# A nanobody against TsaE: a review of interface changes

This site on TsaE, a tRNA threonylcarbamoyladenosine biosynthesis protein from Bacteroidota, poses a mixed chemical problem. Its helices and loops set aliphatic side chains and a tryptophan among many acidic residues, so a binder has to cover nonpolar surface without stranding charges or backbone polar groups. Every structure here, and every reported rise, fall or tie in binding, is a computed estimate rather than a measurement.

Target sequence: MEWIFSLENIEEAAGALLQHTGSTGVIAFYGQMGAGKTTFIKTLCQVLGTEDWVNSPSFALVNEYLSSEGIPIYHFDFYRIKNIQEALDMGCTEYFETPGTLSLVEWPELITSLLPPDTWRATLEVLPSGERKLTVSRG

Starting nanobody (VHH, 116 residues): QLQLVESGGGLVQAGGSMRLSCAASGTSLNLIMGWHRQAPGKQRELVAKITVLYTRPDDSVKGRFTISRDNTKNTVYLQMNSLKVEDTAVYYCAAKPYGVEEDPYWGQGTQVTVSS

The predicted pose of the binder on its target:
Amino acid sequence: MEWIFSLENIEEAAGALLQHTGSTGVIAFYGQMGAGKTTFIKTLCQVLGTEDWVNSPSFALVNEYLSSEGIPIYHFDFYRIKNIQEALDMGCTEYFETPGTLSLVEWPELITSLLPPDTWRATLEVLPSGERKLTVSRG
Amino acid sequence: QLQLVESGGGLVQAGGSMRLSCAASGTSLNLIMGWHRQAPGKQRELVAKITVLYTRPDDSVKGRFTISRDNTKNTVYLQMNSLKVEDTAVYYCAAKPYGVEEDPYWGQGTQVTVSS
Repeated sequence: MEWIFSLENIEEAAGALLQHTGSTGVIAFYGQMGAGKTTFIKTLCQVLGTEDWVNSPSFALVNEYLSSEGIPIYHFDFYRIKNIQEALDMGCTEYFETPGTLSLVEWPELITSLLPPDTWRATLEVLPSGERKLTVSRG
Repeated sequence: QLQLVESGGGLVQAGGSMRLSCAASGTSLNLIMGWHRQAPGKQRELVAKITVLYTRPDDSVKGRFTISRDNTKNTVYLQMNSLKVEDTAVYYCAAKPYGVEEDPYWGQGTQVTVSS
């Protein structure tokens, strides 16, 4: 499954992703720095109705949100971890295994062995036009 | 420049209904839009928000207020039913583009007064 989008229709791509993957489980986001992974994840949270009218998010390894329907959403960013033990120490596998929650993971390459086998893999790339291409598969 | 214009406020008796409108202009980006209110002596609070997939009335108004938008996605409505005196407030439209990290844009507000 793939979608091409720009900032002008990013919310449509986010909505389409959620219709394809569902609103629970683990989605791992791949792509180079600057591809727009964080912007897309924030859009996913916004589409799910989180309380995010403020613009000062935490810098922790995981940020927690609550969807309009009461589903916990966890945004992980493993960019700065030095080794997989740091992810284990903060308990990321317990987050991934909790039913009825949504985990959105940036930089999953550093914790590949910890991802559940049913993790959705989302790859974001910049096209020559400047648009983004989102490719999604189950892993 | 993104501009928000509210309309539809005024005086209404308790138990009555009222519909607020907010029109957005000045951007090509699609918007998250919502309604907040500020009663005398209180802080501004969320009333309802609408996104591409979801509408969310706040718990305090659930079952009485409904948010919707027109086909252009640039005008949102707040249908207020079974109004109570405690719903008296200035109602503000708020909007922001998806994905960006900035404060919402606010309208100038419209007064809703519910008399007993």

Numbering runs sequentially along each chain and follows no antibody scheme. Each mutant is built on and compared with the baseline, the best design up to that point.

## 1. Y98L

Grafting Y98L onto the starting design sharply loosens its predicted grip. In CDR3, Tyr98 lies across target Glu11, Thr43, Gln46 and Val47. The mutant has no reliable pose, plausibly because leucine cannot span the surface that the ring covers.

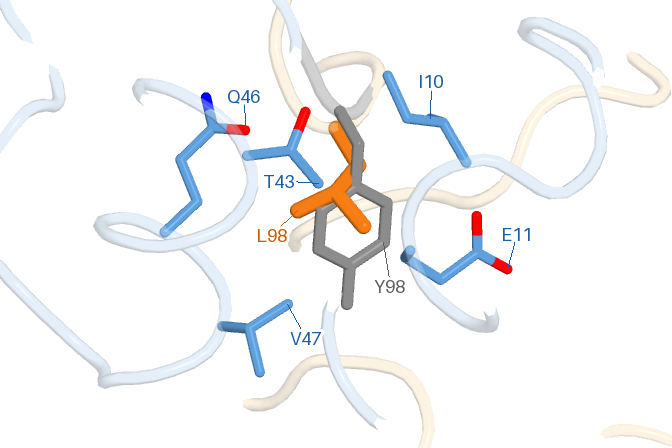
Y98L laid onto the baseline pose near target Glu11, Thr43, Gln46 and Val47, with the old side chain gray, the new one orange and target residues blue. The close-ups each come from a single predicted structure, whose polar contacts are dashed; the description keeps to bonds found in a majority of the models.

## 2. N30H and E101L

The computed binding call for N30H with E101L is a large loss. Binder Asn30 hydrogen-bonds to target Glu11 and the Glu8 backbone, while binder Glu101 pairs with target Lys42. Leucine cannot keep that salt bridge, but with paired changes and an uncertain pose, the blame cannot be divided.

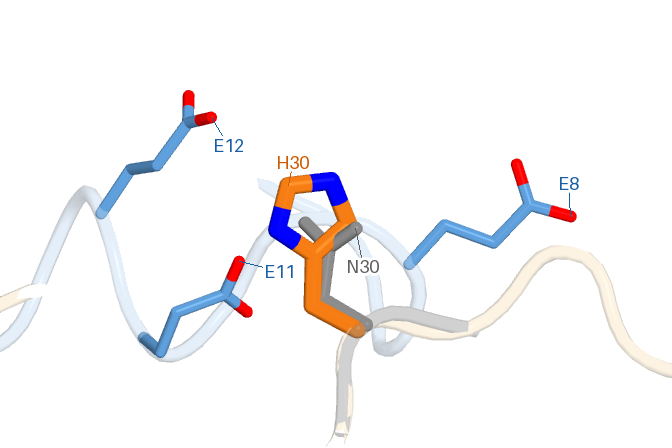
N30H laid onto the baseline pose beside target Glu8, Glu11 and Glu12.

## 3. G99Y

Checked in silico, G99Y looks like a wash. The binder's Gly99 backbone bonds to target Gln46, whereas tyrosine rests against target Leu7 and Glu8. CDR2 gains hydrogen bonds as CDR1 loses others, which may even out. The baseline keeps glycine.

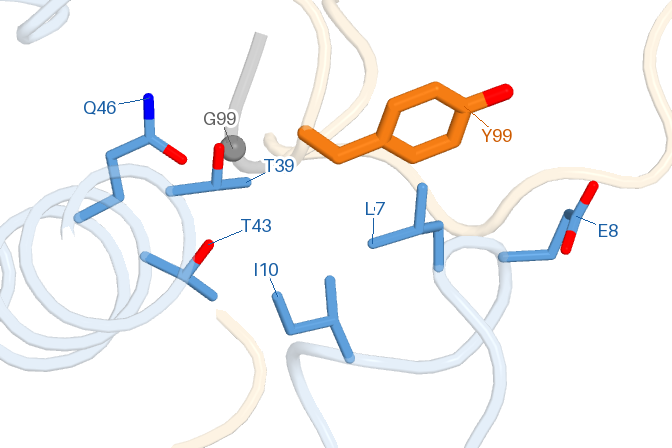
G99Y among target Leu7, Glu8, Thr43 and Gln46.

## 4. N30S and V100T

Adding N30S and V100T improves the modelled grip, and both carry forward. Binder Ser30 retains the asparagine's hydrogen-bond partners and adds the backbones of target Leu7 and Asn9, while framework Lys73 gains a salt bridge to target Glu11. Binder position 100 only grazes target Gln46 with either side chain. The contacts point to serine, though this pair does not isolate it.

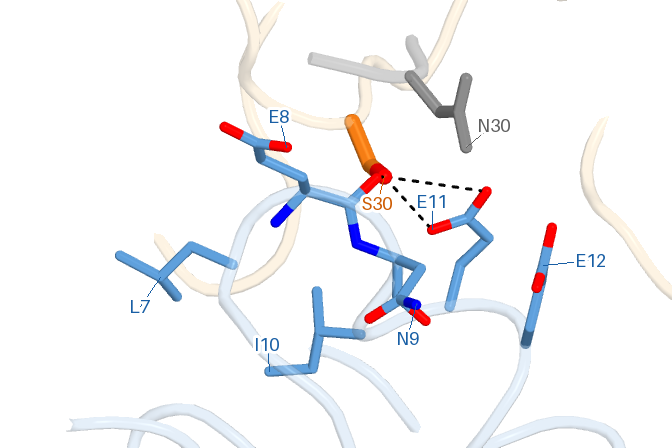
N30S beside the target stretch from Leu7 to Glu12.

## 5. R56Y and Y98K

For R56Y with Y98K, the prediction is a large loss of binding. Binder Arg56 touches target Ser68 and forms a salt bridge with target Glu51, which tyrosine cannot reproduce. The binder's Tyr98 ring disappears too, and no dependable pose remains. Given mutant 1, losing the ring may be enough.

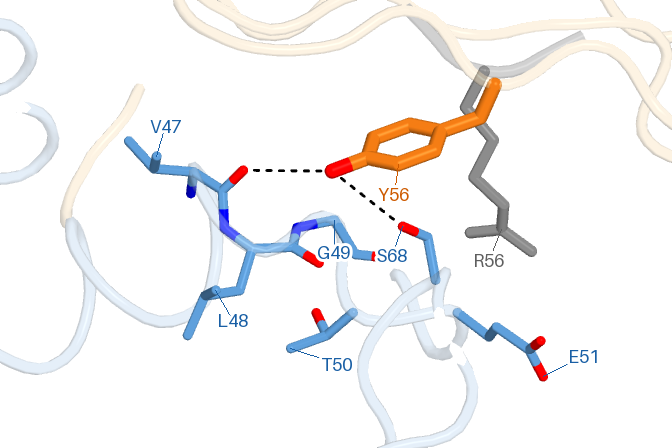
R56Y near target Gly49, Thr50, Glu51 and Ser68.

## 6. S28T and T100S

Modelled together, S28T and T100S look neutral, and neither is kept. Binder Thr28 offers target Glu8 a hydroxyl just as serine does, and binder position 100 still only brushes target Gln46. Conservative chemistry and largely preserved contacts fit the tie.

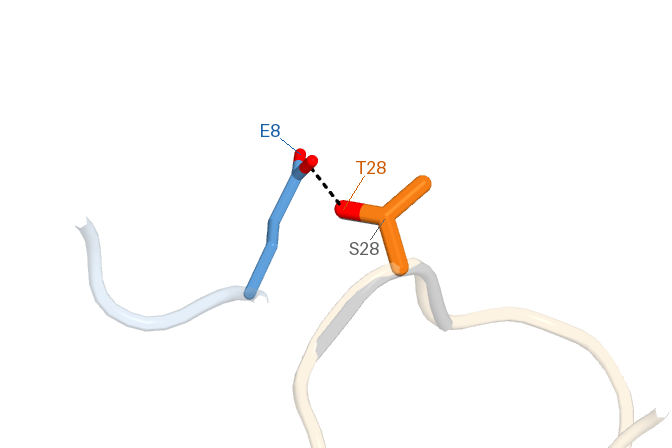
S28T beside target Glu8.

## 7. Y54V and E101D

Grafting Y54V and E101D onto the baseline greatly tightens its predicted grip, making this the new baseline. Binder Tyr54 contacts target Val47, Leu48 and Glu69, while the compact valine sits against target Leu48 and Gly49. Binder Asp101 keeps the salt bridge to target Lys42 but drops a hydrogen bond to target Ser56. Shorter side chains may seat more easily, but the contacts do not explain so large a gain, and neither change can claim it alone.

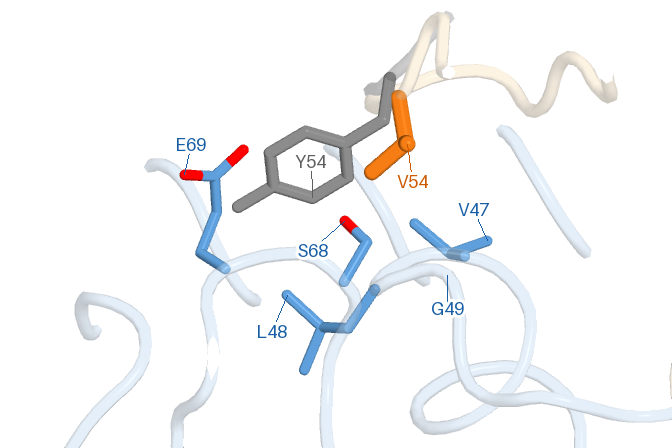
Y54V near target Val47, Leu48, Gly49 and Glu69.

## 8. G99K

The computed call for G99K is a large loss. The binder's Gly99 backbone now bonds to target Thr43 and Gln46, and the mutant cannot be placed with confidence. Tyrosine is tolerated on an earlier baseline, so bulk alone is a poor explanation. Lysine's charge or a now closer fit may be responsible.

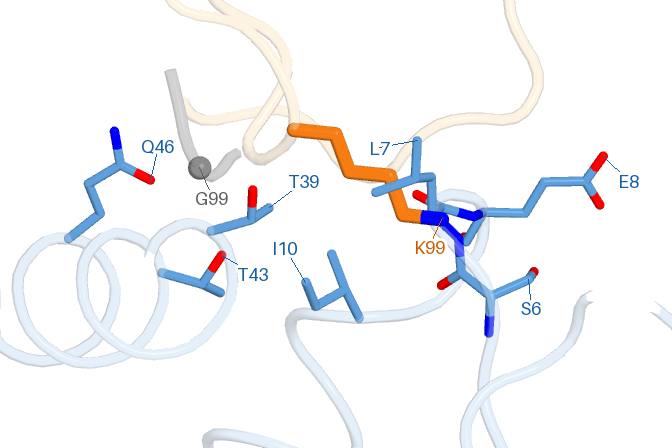
G99K laid onto the baseline pose near target Leu7, Glu8, Thr43 and Gln46.

## 9. Y98K and D101E

Checked in silico, Y98K with D101E looks like a severe downgrade, with no trustworthy pose. Glutamate at binder position 101 pairs with target Lys42 in earlier baselines, so suspicion falls mainly on the new lysine, a flexible, charged substitute for a ring packed against the target's helices.

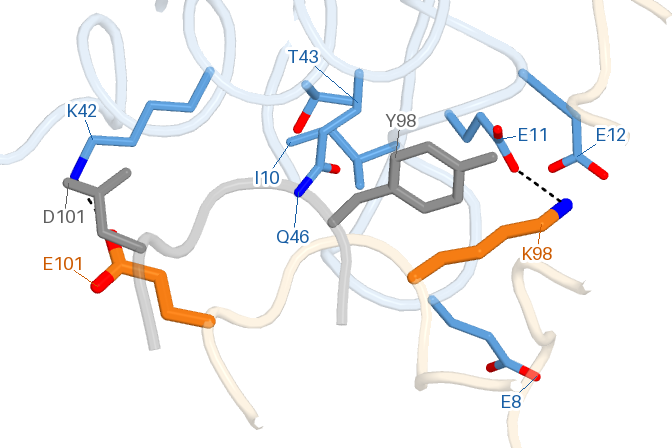
Y98K and D101E near target Glu11, Lys42, Thr43 and Gln46.

## 10. S28H and V54H

Introducing S28H and V54H greatly weakens the predicted hold. Binder His28 still touches target Glu8 but lacks serine's hydrogen bond. Binder His54 keeps target Leu48 and trades Gly49 for Glu69, resembling the earlier tyrosine. A ring may suit that position poorly, though either change could be at fault.

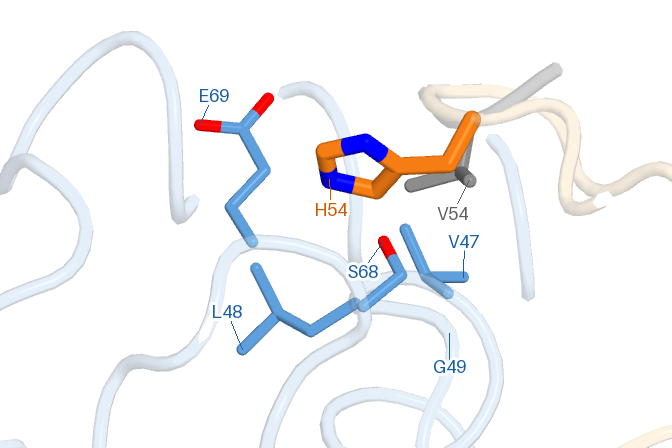
V54H near target Leu48, Gly49 and Glu69.

## 11. T51L

The binding prediction for T51L is a large loss. In CDR2, Thr51 both presses against target Val47 and hydrogen-bonds to its backbone. Leucine is bulkier and has no hydroxyl, which probably explains why no convincing pose emerges.

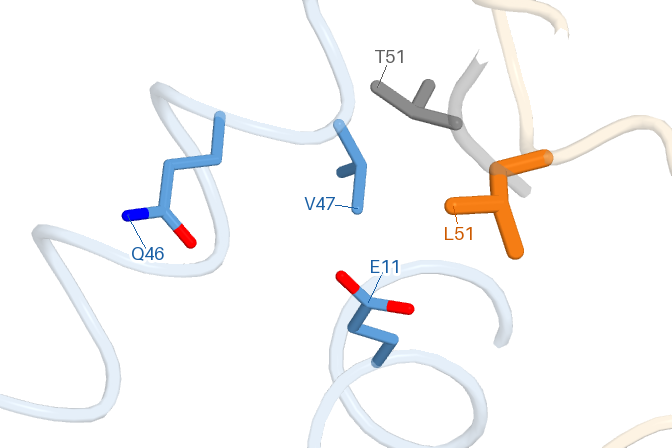
T51L beside target Glu11, Gln46 and Val47.

## 12. I32L

In the model, I32L looks like an upgrade, and it joins the baseline. Binder Leu32 keeps isoleucine's contact with target Gln46 and also reaches target Asp52, while binder Arg56 gains a bond to the target's Ser68 backbone. Moving the branch point outward seems to improve the fit without adding volume.

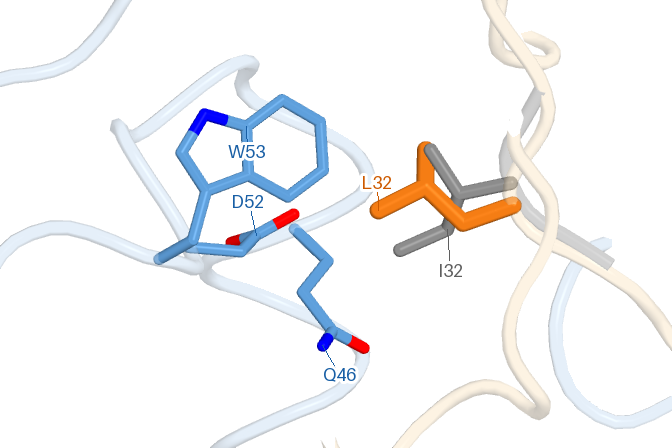
I32L beside target Gln46, Asp52 and Trp53.

## 13. S28N and V54G

Grafting on S28N and V54G leaves the expected grip about the same, so the baseline stands. Binder Asn28 loses the hydrogen bond to target Glu8, and binder Gly54 makes no lasting contact. Its neighbour Leu53 shifts from target Leu18 to Leu48, perhaps covering for the missing valine.

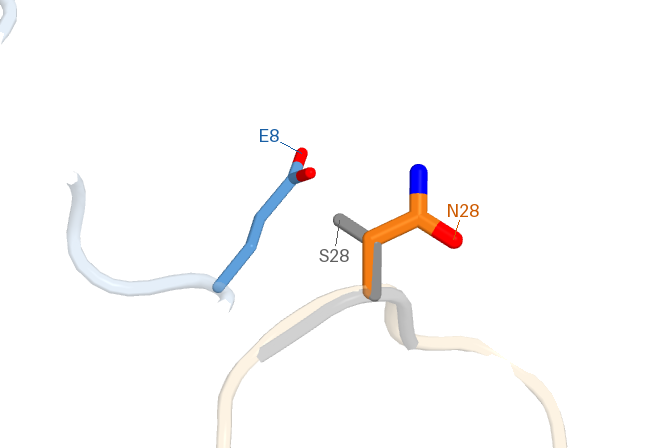
S28N beside target Glu8.

## 14. S30F and L32N

The computed verdict on S30F with L32N is a large loss, leaving the pose unresolved. Binder Ser30 lies backbone to backbone with target Leu7, where phenylalanine may not fit. Asparagine also replaces the nonpolar side chain resting on target Gln46 and Asp52. Either could unseat CDR1.

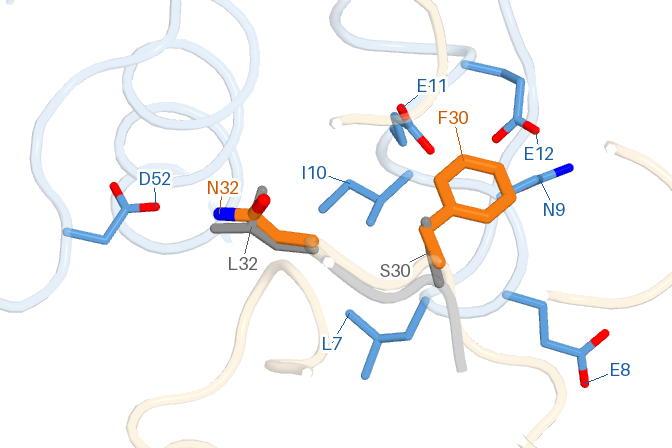
S30F and L32N laid onto the baseline pose near target Leu7, Glu8, Glu11 and Asp52.

## 15. T51G and V54T

Checked in silico, T51G with V54T looks like a major downgrade. Binder Gly51 lets go of target Val47, as does binder Tyr98, and the new Thr54 only skims the surface. Fresh contacts with target Glu11 and Trp53 do not compensate. Since binder position 54 accepts even glycine in mutant 13, losing Thr51 is the likelier cause.

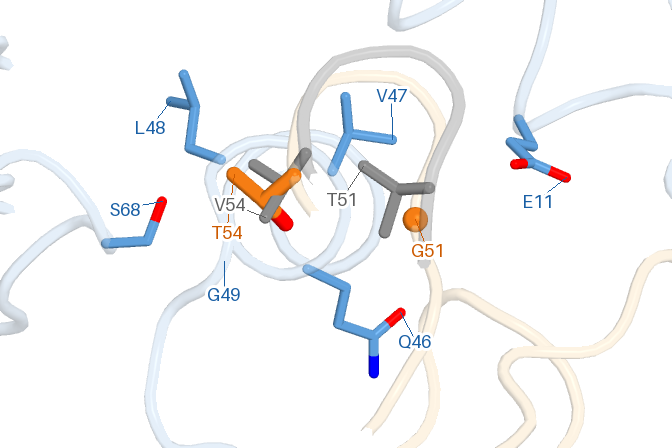
T51G and V54T near target Val47, Leu48, Gly49 and Ser68.

## 16. S30N

Putting S30N into the baseline sharply loosens its predicted grip. Asparagine bonds to target Glu8 and Glu11 but gives up the backbone pairing with target Leu7. Binder Val52 and Arg69 also lose their polar links to target Glu11. This lone reversal supports serine as the useful change in mutant 4, perhaps because it lets the backbones approach closely.

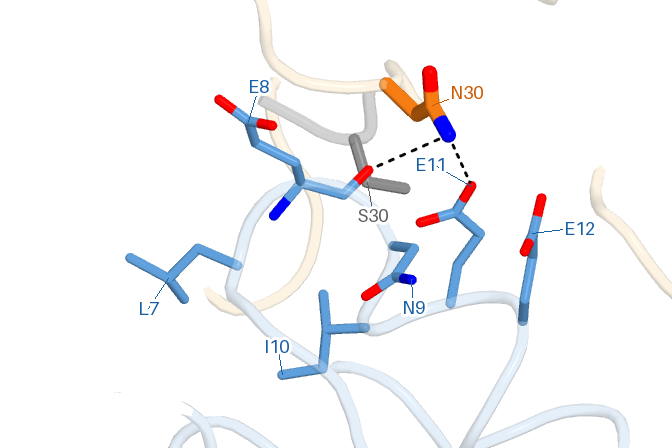
S30N beside target Leu7, Glu8, Asn9 and Glu11.

## 17. L53W

The predicted binding call for L53W is no real change. Binder Leu53 contacts target Leu18 and Val47, and tryptophan extends that patch to Gln19 and Leu48. Meanwhile, framework His36 loses contact with the target's own Trp53, possibly cancelling the benefit. Leucine stays.

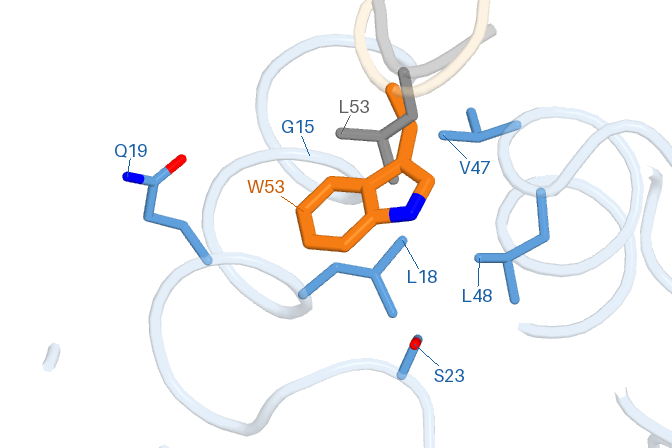
L53W among target Leu18, Gln19, Val47 and Leu48.

## 18. L29Y

Modelled on the baseline, L29Y looks like a wash and is not kept. Either side chain leans on target Leu7, so the ring finds no new partner, and binder Ser30 stops packing against target Glu8.

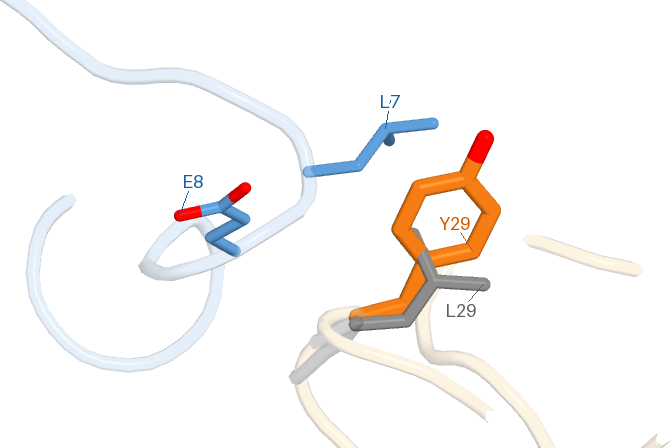
L29Y beside target Leu7 and Glu8.

## The best design and what the target favors

Mutant 12 is the overall best, carrying N30S, I32L, Y54V, V100T and E101D. Its predicted binding ranks far above that of the start, and its interface is modelled with confidence.

Final sequence: QLQLVESGGGLVQAGGSMRLSCAASGTSLSLLMGWHRQAPGKQRELVAKITVLVTRPDDSVKGRFTISRDNTKNTVYLQMNSLKVEDTAVYYCAAKPYGTDEDPYWGQGTQVTVSS

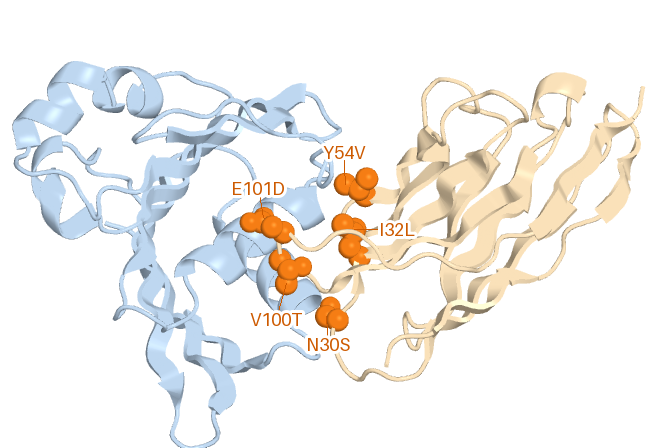
The whole final complex, with the target pale blue, the binder pale orange and side chains that differ from the start as orange spheres.

The predictions favor a binder centred on target Glu11, Thr43, Gln46 and Val47. On the binder, that means aromatic Tyr98 across this patch, Thr51 with its small hydroxyl-bearing side chain against target Val47, and Gly99 offering its backbone. In CDR1, they favor a small serine at 30, pairing with the target's Leu7 backbone, and leucine at 32. Binder Val54 and Asp101 are favored as a pair, with the acid meeting target Lys42, while framework Arg69 and Lys73 answer target Glu11 and Glu12.

Binder positions 28, 29, 53 and 100 appear to allow some variation, with no demonstrated gain of their own. The predictions argue against removing the ring at 98, placing leucine or glycine at 51, enlarging residue 30 or putting lysine at 99. They also give no reward for extra aromatic bulk at the positions tried, and lean instead toward compact side chains and close backbone hydrogen bonding around Tyr98.